# Nanobody design against a Bacteroidota DUF4369 protein

The starting design is a nanobody (VHH) that meets its target, a DUF4369 domain-containing protein from Bacteroidota, with both its CDR loops and its framework. All structures and outcomes here are model predictions rather than experimental results.

Target sequence: MKQYIAIPILAIFALSSCVEKESKIRVQNMLPKALVKNVEWGGIPISSQILPGQTSGTIIVYEDEPYYDIKLPASKPVKFYISLNGDLVYLQTKASFQLNEDDDLTIVIADTTQVFNPLLEKSFSIRNLLKNEPK

Starting nanobody: QVQLVESGGGLVQAGGSLRLSCAASGRTVSDDVVGWFRQAPGKEREFVAVVSSRGTKTDYAHSVKGRFTISRDNAKNTVYLQMNSLKPEDTAVYYCAVAELRRNIVAFGYWGQGTQVTVSS

A model of the two together, with the target as the first chain:
């Protein structure tokens, strides 16, 4: 007759490895006529391109992302490009967006979104950028 | 009218270093913002690094921060990218780009032909 003397250590180890929480993040492009490119949140790539009116695919963010130096909860800006008359315009949101553990976050980029280039200190709305064509 | 020529690319082992150069000609770019972008096969061109006209402000993609350093030598009309601790993921064609300042925006409209960087494991 066989006796189970001890709880298998392997079973306890396997349970602890399943507790890491994950969150979901995506970006919606609400600009009516502009492509949004190379979108990242806190250095985590979200999408290479988002067409006008579309939403990116969903990216899973784990509570500890050491490659990106991120631990949730984290609050980070979004960096991206707009293609404007053949030029790439580098932008960062003025706002940061917080992602908590077990979150499902959609970040909206709209013509009212306040942005700046990190090398320049003045912020502006995307609407003003789209109205002011390159020379 | 500016022409940009990248050089310094090549094949390197993981953990190695390369220094890319971007020589500008046709006009001086000392009043312009200059950046490095890269494009791996089948992917969109992505930002790598940018430097202000005086060289006093920089920004980097998170994936290269701490490993790559952008600098400029305005006397030589040249911009550099020092790439250390290279990884296979850094394999791409690297492009130099110049942005003329227009009001409060930085718009990259002038591009070089690119230089291939290949990092083997």
């Amino acid at each position: 007759m066989k006796q189970y003397i001890a709880i298998p250590i392997l079973a306890i180890f396997a349970l602890s490895s399943c507790v890491e929480k994950e969150s979901k993040i995506r970006v919606q492009n609400m600009l009516p006529k502009a492509l949004v490119k190379n979108v990242e949140w806190g250095g985590i790539p979200i999408s290479s391109q988002i067409l006008p009116g579309q939403t990116s695919g969903t990216i899973i963010v784990y509570e500890d992302e050491p490659y990106y130096d991120i631990k949730l909860p984290a609050s980070k800006p979004v960096k991206f490009y707009i293609s404007l008359n053949g030029d790439l315009v580098y932008l960062q949101t003025k706002a940061s967006f917080q992602l908590n553990e077990d979150d499902d976050l959609t970040i909206v980029i709209a013509d009212t979104t306040q942005v700046f280039n990190p090398l320049l200190e003045k912020s502006f709305s995307i609407r003003n950028l789209l109205k002011n064509e390159p020379k | 009218q500016v022409q940009l020529v990248e050089s310094g690319g090549g094949l390197v082992q993981a953990g190695g270093s390369l220094r890319l150069s971007c020589a500008a000609s046709g006009r001086t770019v000392s009043d312009d913002v200059v950046g490095w972008f890269r494009q791996a096969p089948g992917k969109e061109r992505e930002f790598v690094a940018v430097v202000s006209s005086r060289g006093t402000k920089t920004d980097y993609a998170h994936s290269v921060k701490g490993r790559f350093t952008i600098s400029r030598d305005n006397a030589k009309n040249t911009v550099y990218l020092q790439m250390n601790s290279l990884k296979p993921e850094d394999t791409a064609v690297y492009y130099c780009a110049v942005a003329e300042l227009r009001r409060n925006i930085v718009a990259f409209g002038y591009w070089g032909q690119g230089t291939q960087v290949t990092v083997s494991s």

Numbering is sequential along each chain, with no antibody scheme applied. The binder's CDR3 lies along target D87 and L88 and reaches F124 and L129. CDR1 and CDR2 gather around target L119, while the framework rests on target residues including Y68, Y81 and Y90. Each step mutates the working design, meaning the best one so far.

## 1. T58->K + D59->F

The binder is altered by T58->K + D59->F, and its predicted grip on the target loosens. In CDR2, T58 only grazes target L119, but D59 forms a salt bridge with target K79, hydrogen-bonds to Y90 and packs against P118. Phenylalanine can make neither polar bond, a plausible cost, though the added lysine may also matter. The variant has no reliable pose, and both mutations are dropped.

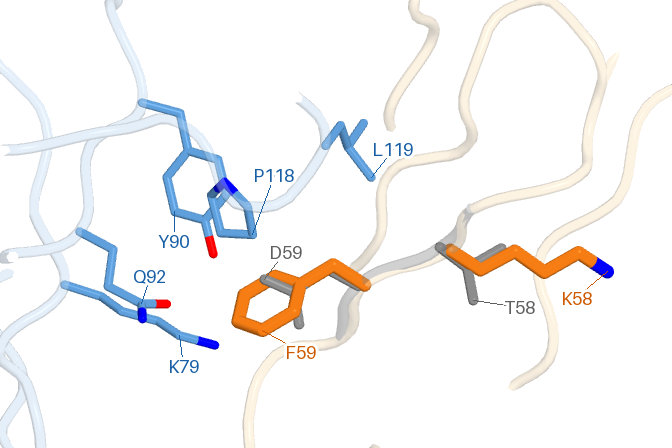
D59->F + T58->K laid onto the earlier design's pose near target K79, Y90, P118 and L119, with old side chains gray, new ones orange and target residues blue. These views use one predicted model apiece and draw its polar contacts as dashes; only those that persist from model to model count as bonds in the text.

## 2. R102->T + A107->G

Were the binder to take on R102->T + A107->G, the predicted result would be a loss of binding. Both CDR3 residues meet target D87, R102 through a salt bridge and A107 through packing. Threonine removes the charge and glycine removes the methyl group, probably leaving D87 poorly partnered. The model cannot place this variant with confidence.

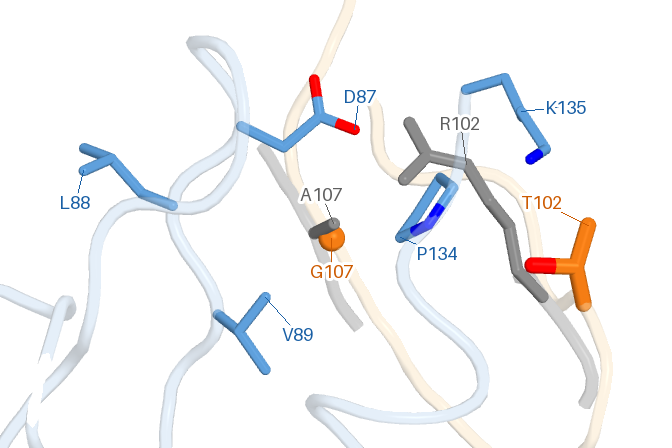
A107->G + R102->T near target D87, L88 and V89.

## 3. R102->P + R103->T

The modeled complex suggests that R102->P + R103->T loosens binding relative to the working design. Binder R102 again gives up the charge that pairs with target D87, while R103 only brushes target N132. Proline also restricts the backbone and could reshape CDR3. With no dependable pose, these explanations remain open.

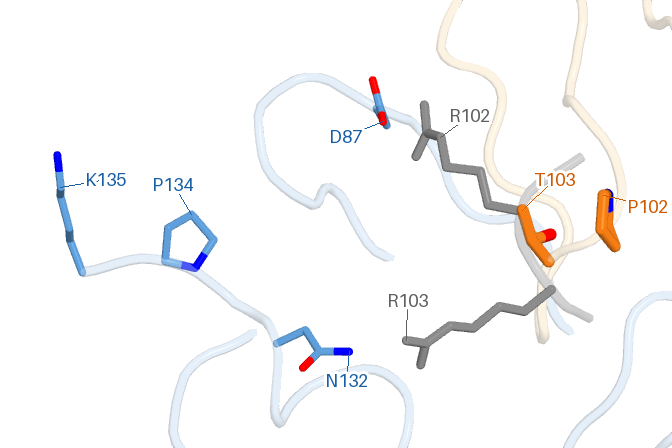
R103->T + R102->P near target D87, N132 and P134.

## 4. V33->E + K57->V

Predicted binding with V33->E + K57->V worsens. Binder V33 in CDR1 and K57 in CDR2 both lean on target L119, and K57 also forms a salt bridge with E121. Glutamate puts a charge beside a leucine, and valine cannot pair with E121. Either could explain why no convincing complex emerges.

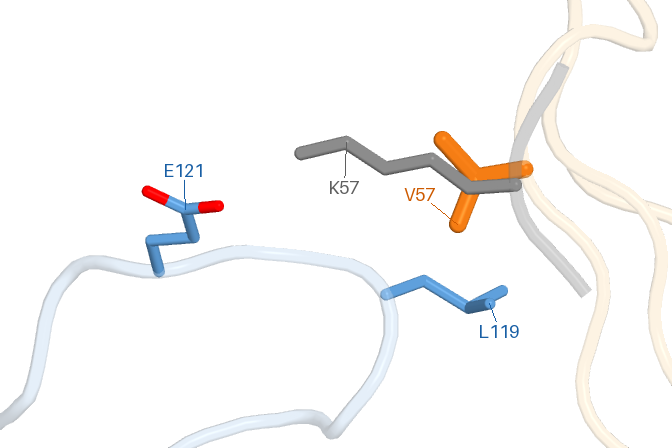
K57->V beside target L119 and E121.

## 5. D59->Y + R102->H

With D59->Y + R102->H, the binder's computed grip weakens. Tyrosine can hydrogen-bond, but it lacks the charge that binder D59 offers target K79. Histidine, shorter than arginine and mostly neutral, is a doubtful partner for target D87. Both salt bridges are thus at stake, and the variant's placement is uncertain.

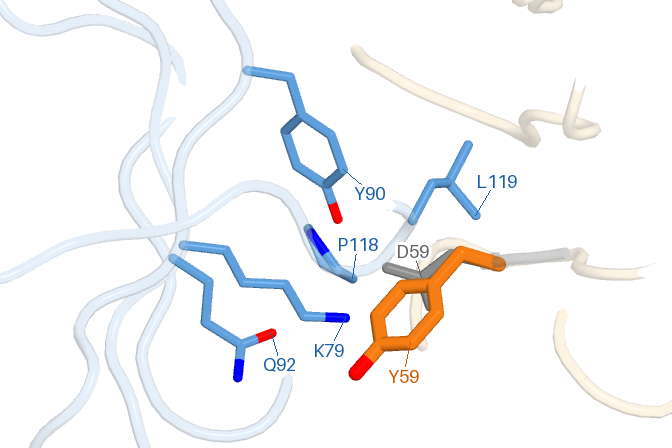
D59->Y laid onto the earlier design's pose near target K79, Y90 and P118.

## 6. D59->V + I105->N

Were the binder to adopt D59->V + I105->N, binding would be expected to fall. Valine cannot reproduce the bonds from binder D59 to target K79 and Y90. In CDR3, I105 sits against target F124 and L129, a greasy surface that should suit asparagine poorly. No trustworthy pose is found, and the starting nanobody remains the working design.

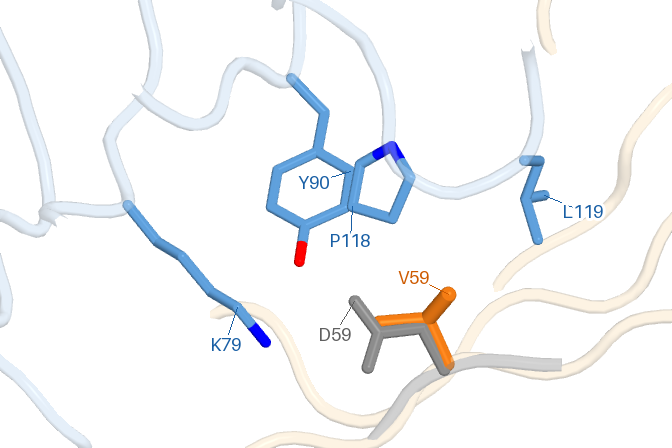
D59->V laid onto the earlier design's pose beside target K79, Y90 and P118.

## 7. V50->I

The modeled complex suggests that V50->I greatly tightens binding. Binder V50 in CDR2 packs against target L119. Isoleucine keeps that contact and also reaches target Y90, so its extra carbon probably fills space between these residues.

The framework contacts shift too. Binder E44 gains a salt bridge with target K37, while hydrogen bonds from the R45 backbone to target N38 and from H62 to the target Y68 backbone disappear. V50->I enters the working design.

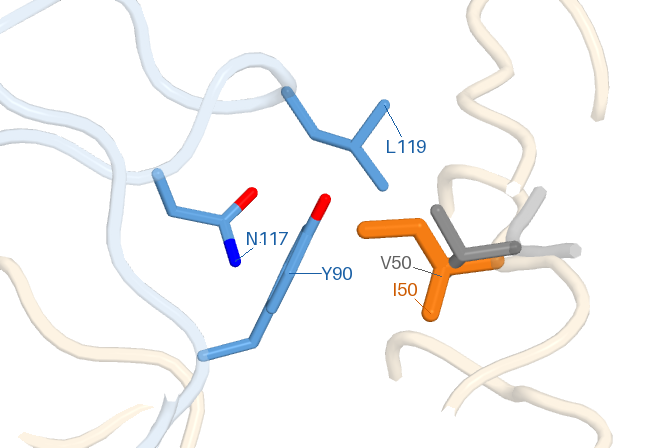
V50->I near target Y90, N117 and L119.

## 8. V106->L

Predicted binding with V106->L worsens sharply. Binder V106 in CDR3 rests against target N117 and L120. Leucine is similarly hydrophobic, but longer and branched farther from the backbone. The variant has no reliable pose, and the contacts do not explain so large a loss. The working design keeps valine.

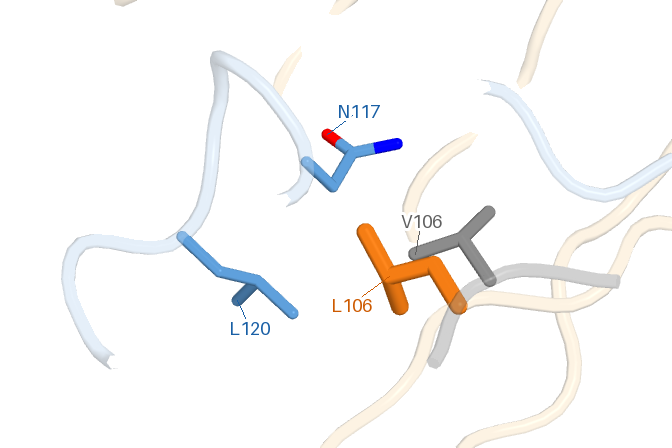
V106->L beside target N117 and L120.

## 9. A107->Y + G109->R

The binder is altered by A107->Y + G109->R, and its predicted grip tightens greatly. In the working design, these small CDR3 residues hardly reach the target: A107 skims D87, L88 and V89, and G109 skims D87. The new Y107 packs against target D87, V89, L129 and P134, while R109 lies against D87 and forms a salt bridge with it.

Binder R102 loses its own bridge to D87, so R109 appears to take over that role. Binder F108 gains packing on target L88, and N104 loses contact with target F124. Broader packing and the new charge pair could both contribute, and the mutations are carried forward together.

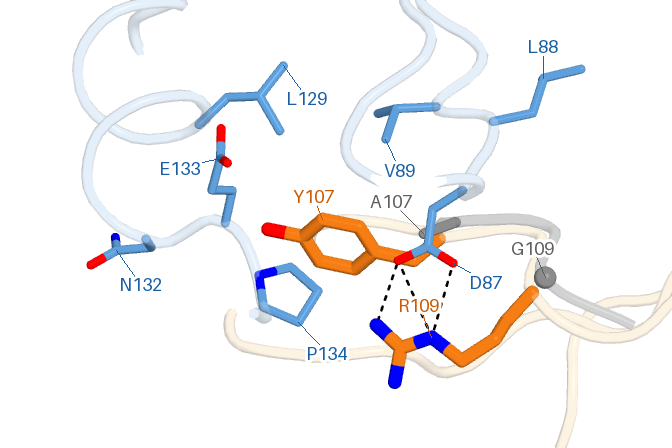
A107->Y + G109->R among target D87, V89, L129 and P134.

## 10. S52->V

Were the binder to take on S52->V, the predicted result would be a large loss of binding. Binder S52 in CDR2 makes only glancing contact with target L119, which does little to explain the outcome. Valine might crowd the loop or remove a hydroxyl that supports its shape, but there is no firm pose to check. Serine stays.

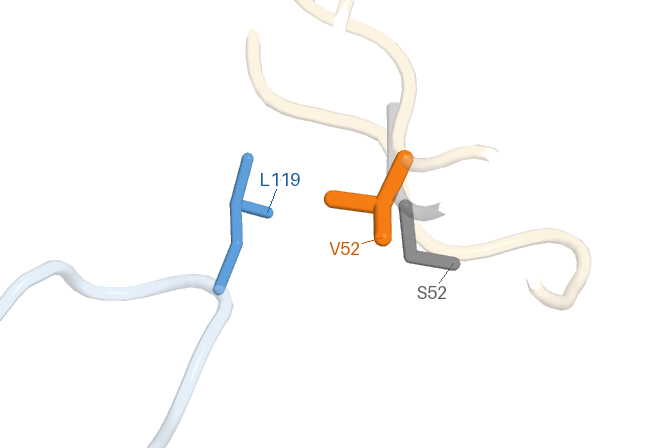
S52->V beside target L119.

## 11. I105->W + R109->N

The model suggests that I105->W + R109->N loosens binding substantially. Tryptophan may be too bulky for the spot that binder I105 occupies against target F124 and L129. Neutral asparagine cannot preserve the salt bridge from R109 to target D87. The variant cannot be placed with confidence, and the loss cannot be assigned to either mutation.

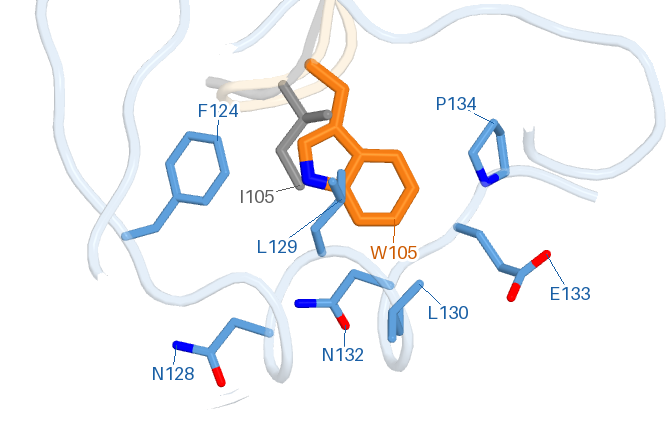
I105->W near target F124, L129 and N132.

## 12. F108->Y

Computed binding with F108->Y worsens greatly. Binder F108 in CDR3 packs against target L88, and their backbones share a hydrogen bond. Tyrosine adds only a hydroxyl, yet no convincing complex remains. That group may lack room or a polar partner, so that the ring shifts and disturbs the backbone pairing. Phenylalanine is retained.

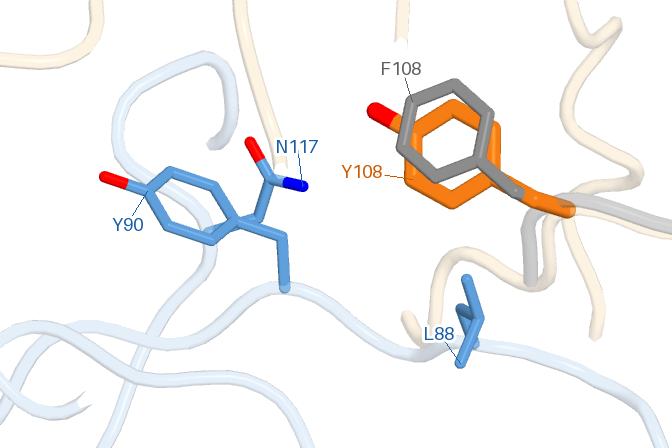
F108->Y near target L88, Y90 and N117.

## 13. R103->N + V106->L

The binder is altered by R103->N + V106->L, and its predicted grip tightens. Binder R103 has no consistent target contact by this point, and N103 just brushes target N132. L106 packs against target N117 and L120, as valine does. Binder D59 also regains its starting hydrogen bond to target Y90.

These modest changes do not clearly explain the gain. V106->L alone is strongly unfavorable in step 8, but here it accompanies N103, Y107 and R109, which suggests that its effect depends on the surrounding loop. Both mutations join the working design.

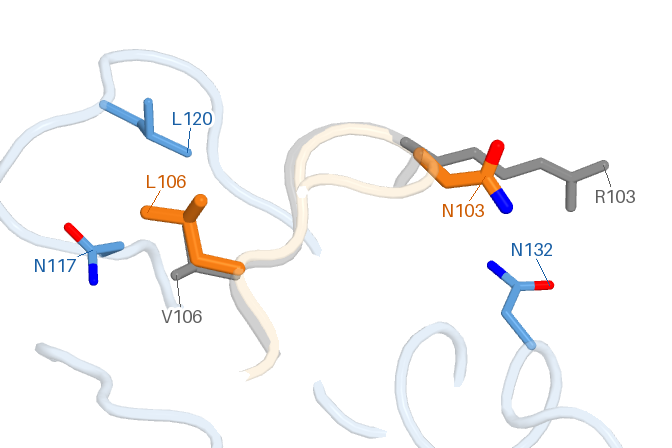
V106->L + R103->N near target N117, L120 and N132.

## 14. D59->M + R109->K

Were the binder to adopt D59->M + R109->K, a steep drop in binding would be expected. Methionine cannot replace the salt bridge from binder D59 to target K79 and is a poor hydrogen-bond partner for Y90. Lysine keeps a positive charge for target D87 but lacks arginine's broad, flat end group. No dependable pose results, and lysine's own effect is unresolved.

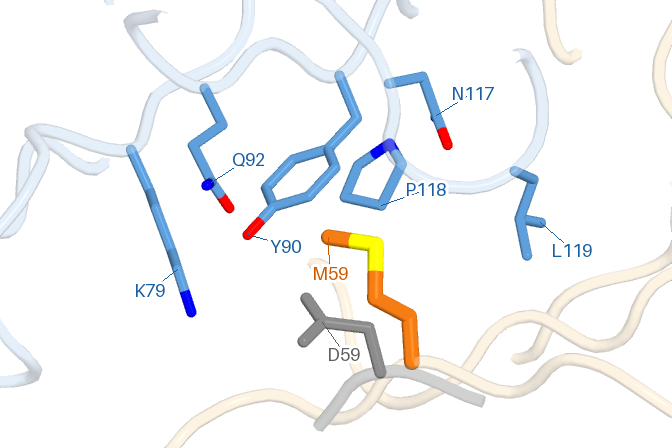
D59->M near target K79, Y90 and P118.

## 15. I50->T + N104->R

The model suggests that I50->T + N104->R greatly loosens binding. Threonine is smaller and more polar than binder I50, and probably packs less well against target Y90 and L119. In CDR3, N104 rests against target K122, where arginine would bring like charges together. Both effects are plausible, but the variant's placement is too uncertain to tell.

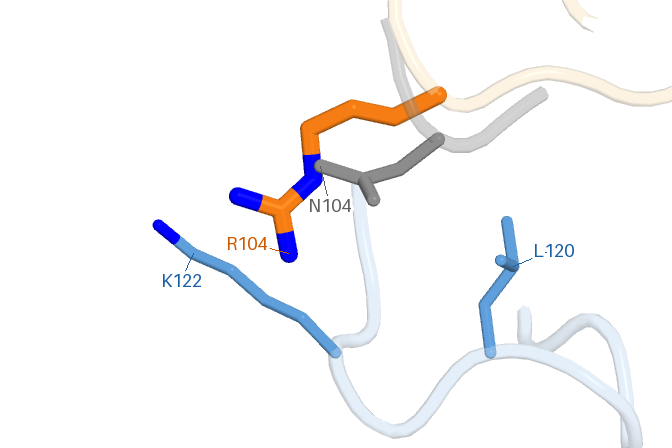
N104->R near target L120 and K122.

## What this target wants from a binder

The best design comes from step 13 and carries V50->I + R103->N + V106->L + A107->Y + G109->R. It has a confidently modeled interface and is predicted to bind far better than the start.

Final nanobody: QVQLVESGGGLVQAGGSLRLSCAASGRTVSDDVVGWFRQAPGKEREFVAIVSSRGTKTDYAHSVKGRFTISRDNAKNTVYLQMNSLKPEDTAVYYCAVAELRNNILYFRYWGQGTQVTVSS

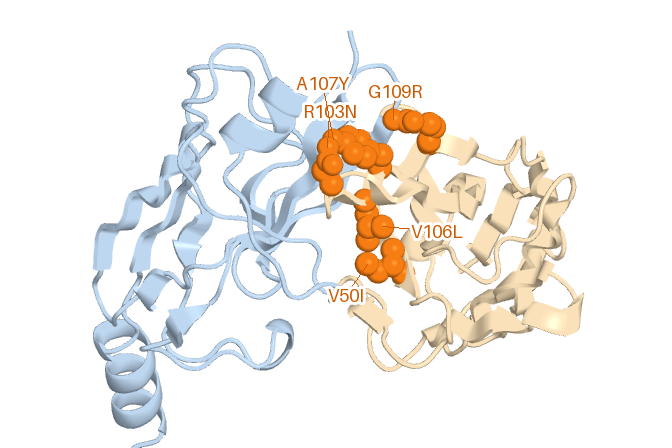
The whole final complex, with the target pale blue, the binder pale orange and side chains that differ from the start as orange spheres.

The predictions favor closely fitted hydrophobic side chains. Binder I50 spans target Y90 and L119, I105 meets F124 and L129, and Y107 covers D87, V89 and L129. Binder F108 holds target L88 through both ring and backbone, with framework F37 and W111 also packing on that leucine. Leucine at binder position 106 is favored only in the later CDR3, alongside N103.

They also favor complementary charges: binder D59 for target K79, R109 for D87, and framework E44 for K37. Every variant replacing D59 has weaker predicted binding, although each includes a second mutation.

The clearest things to avoid, on these predictions, are valine at binder position 52 and tyrosine at 108. Paired mutations give weaker grounds for avoiding polar or charged residues at 33 and 50, asparagine or tryptophan at 105, and a positive charge at 104 beside target K122.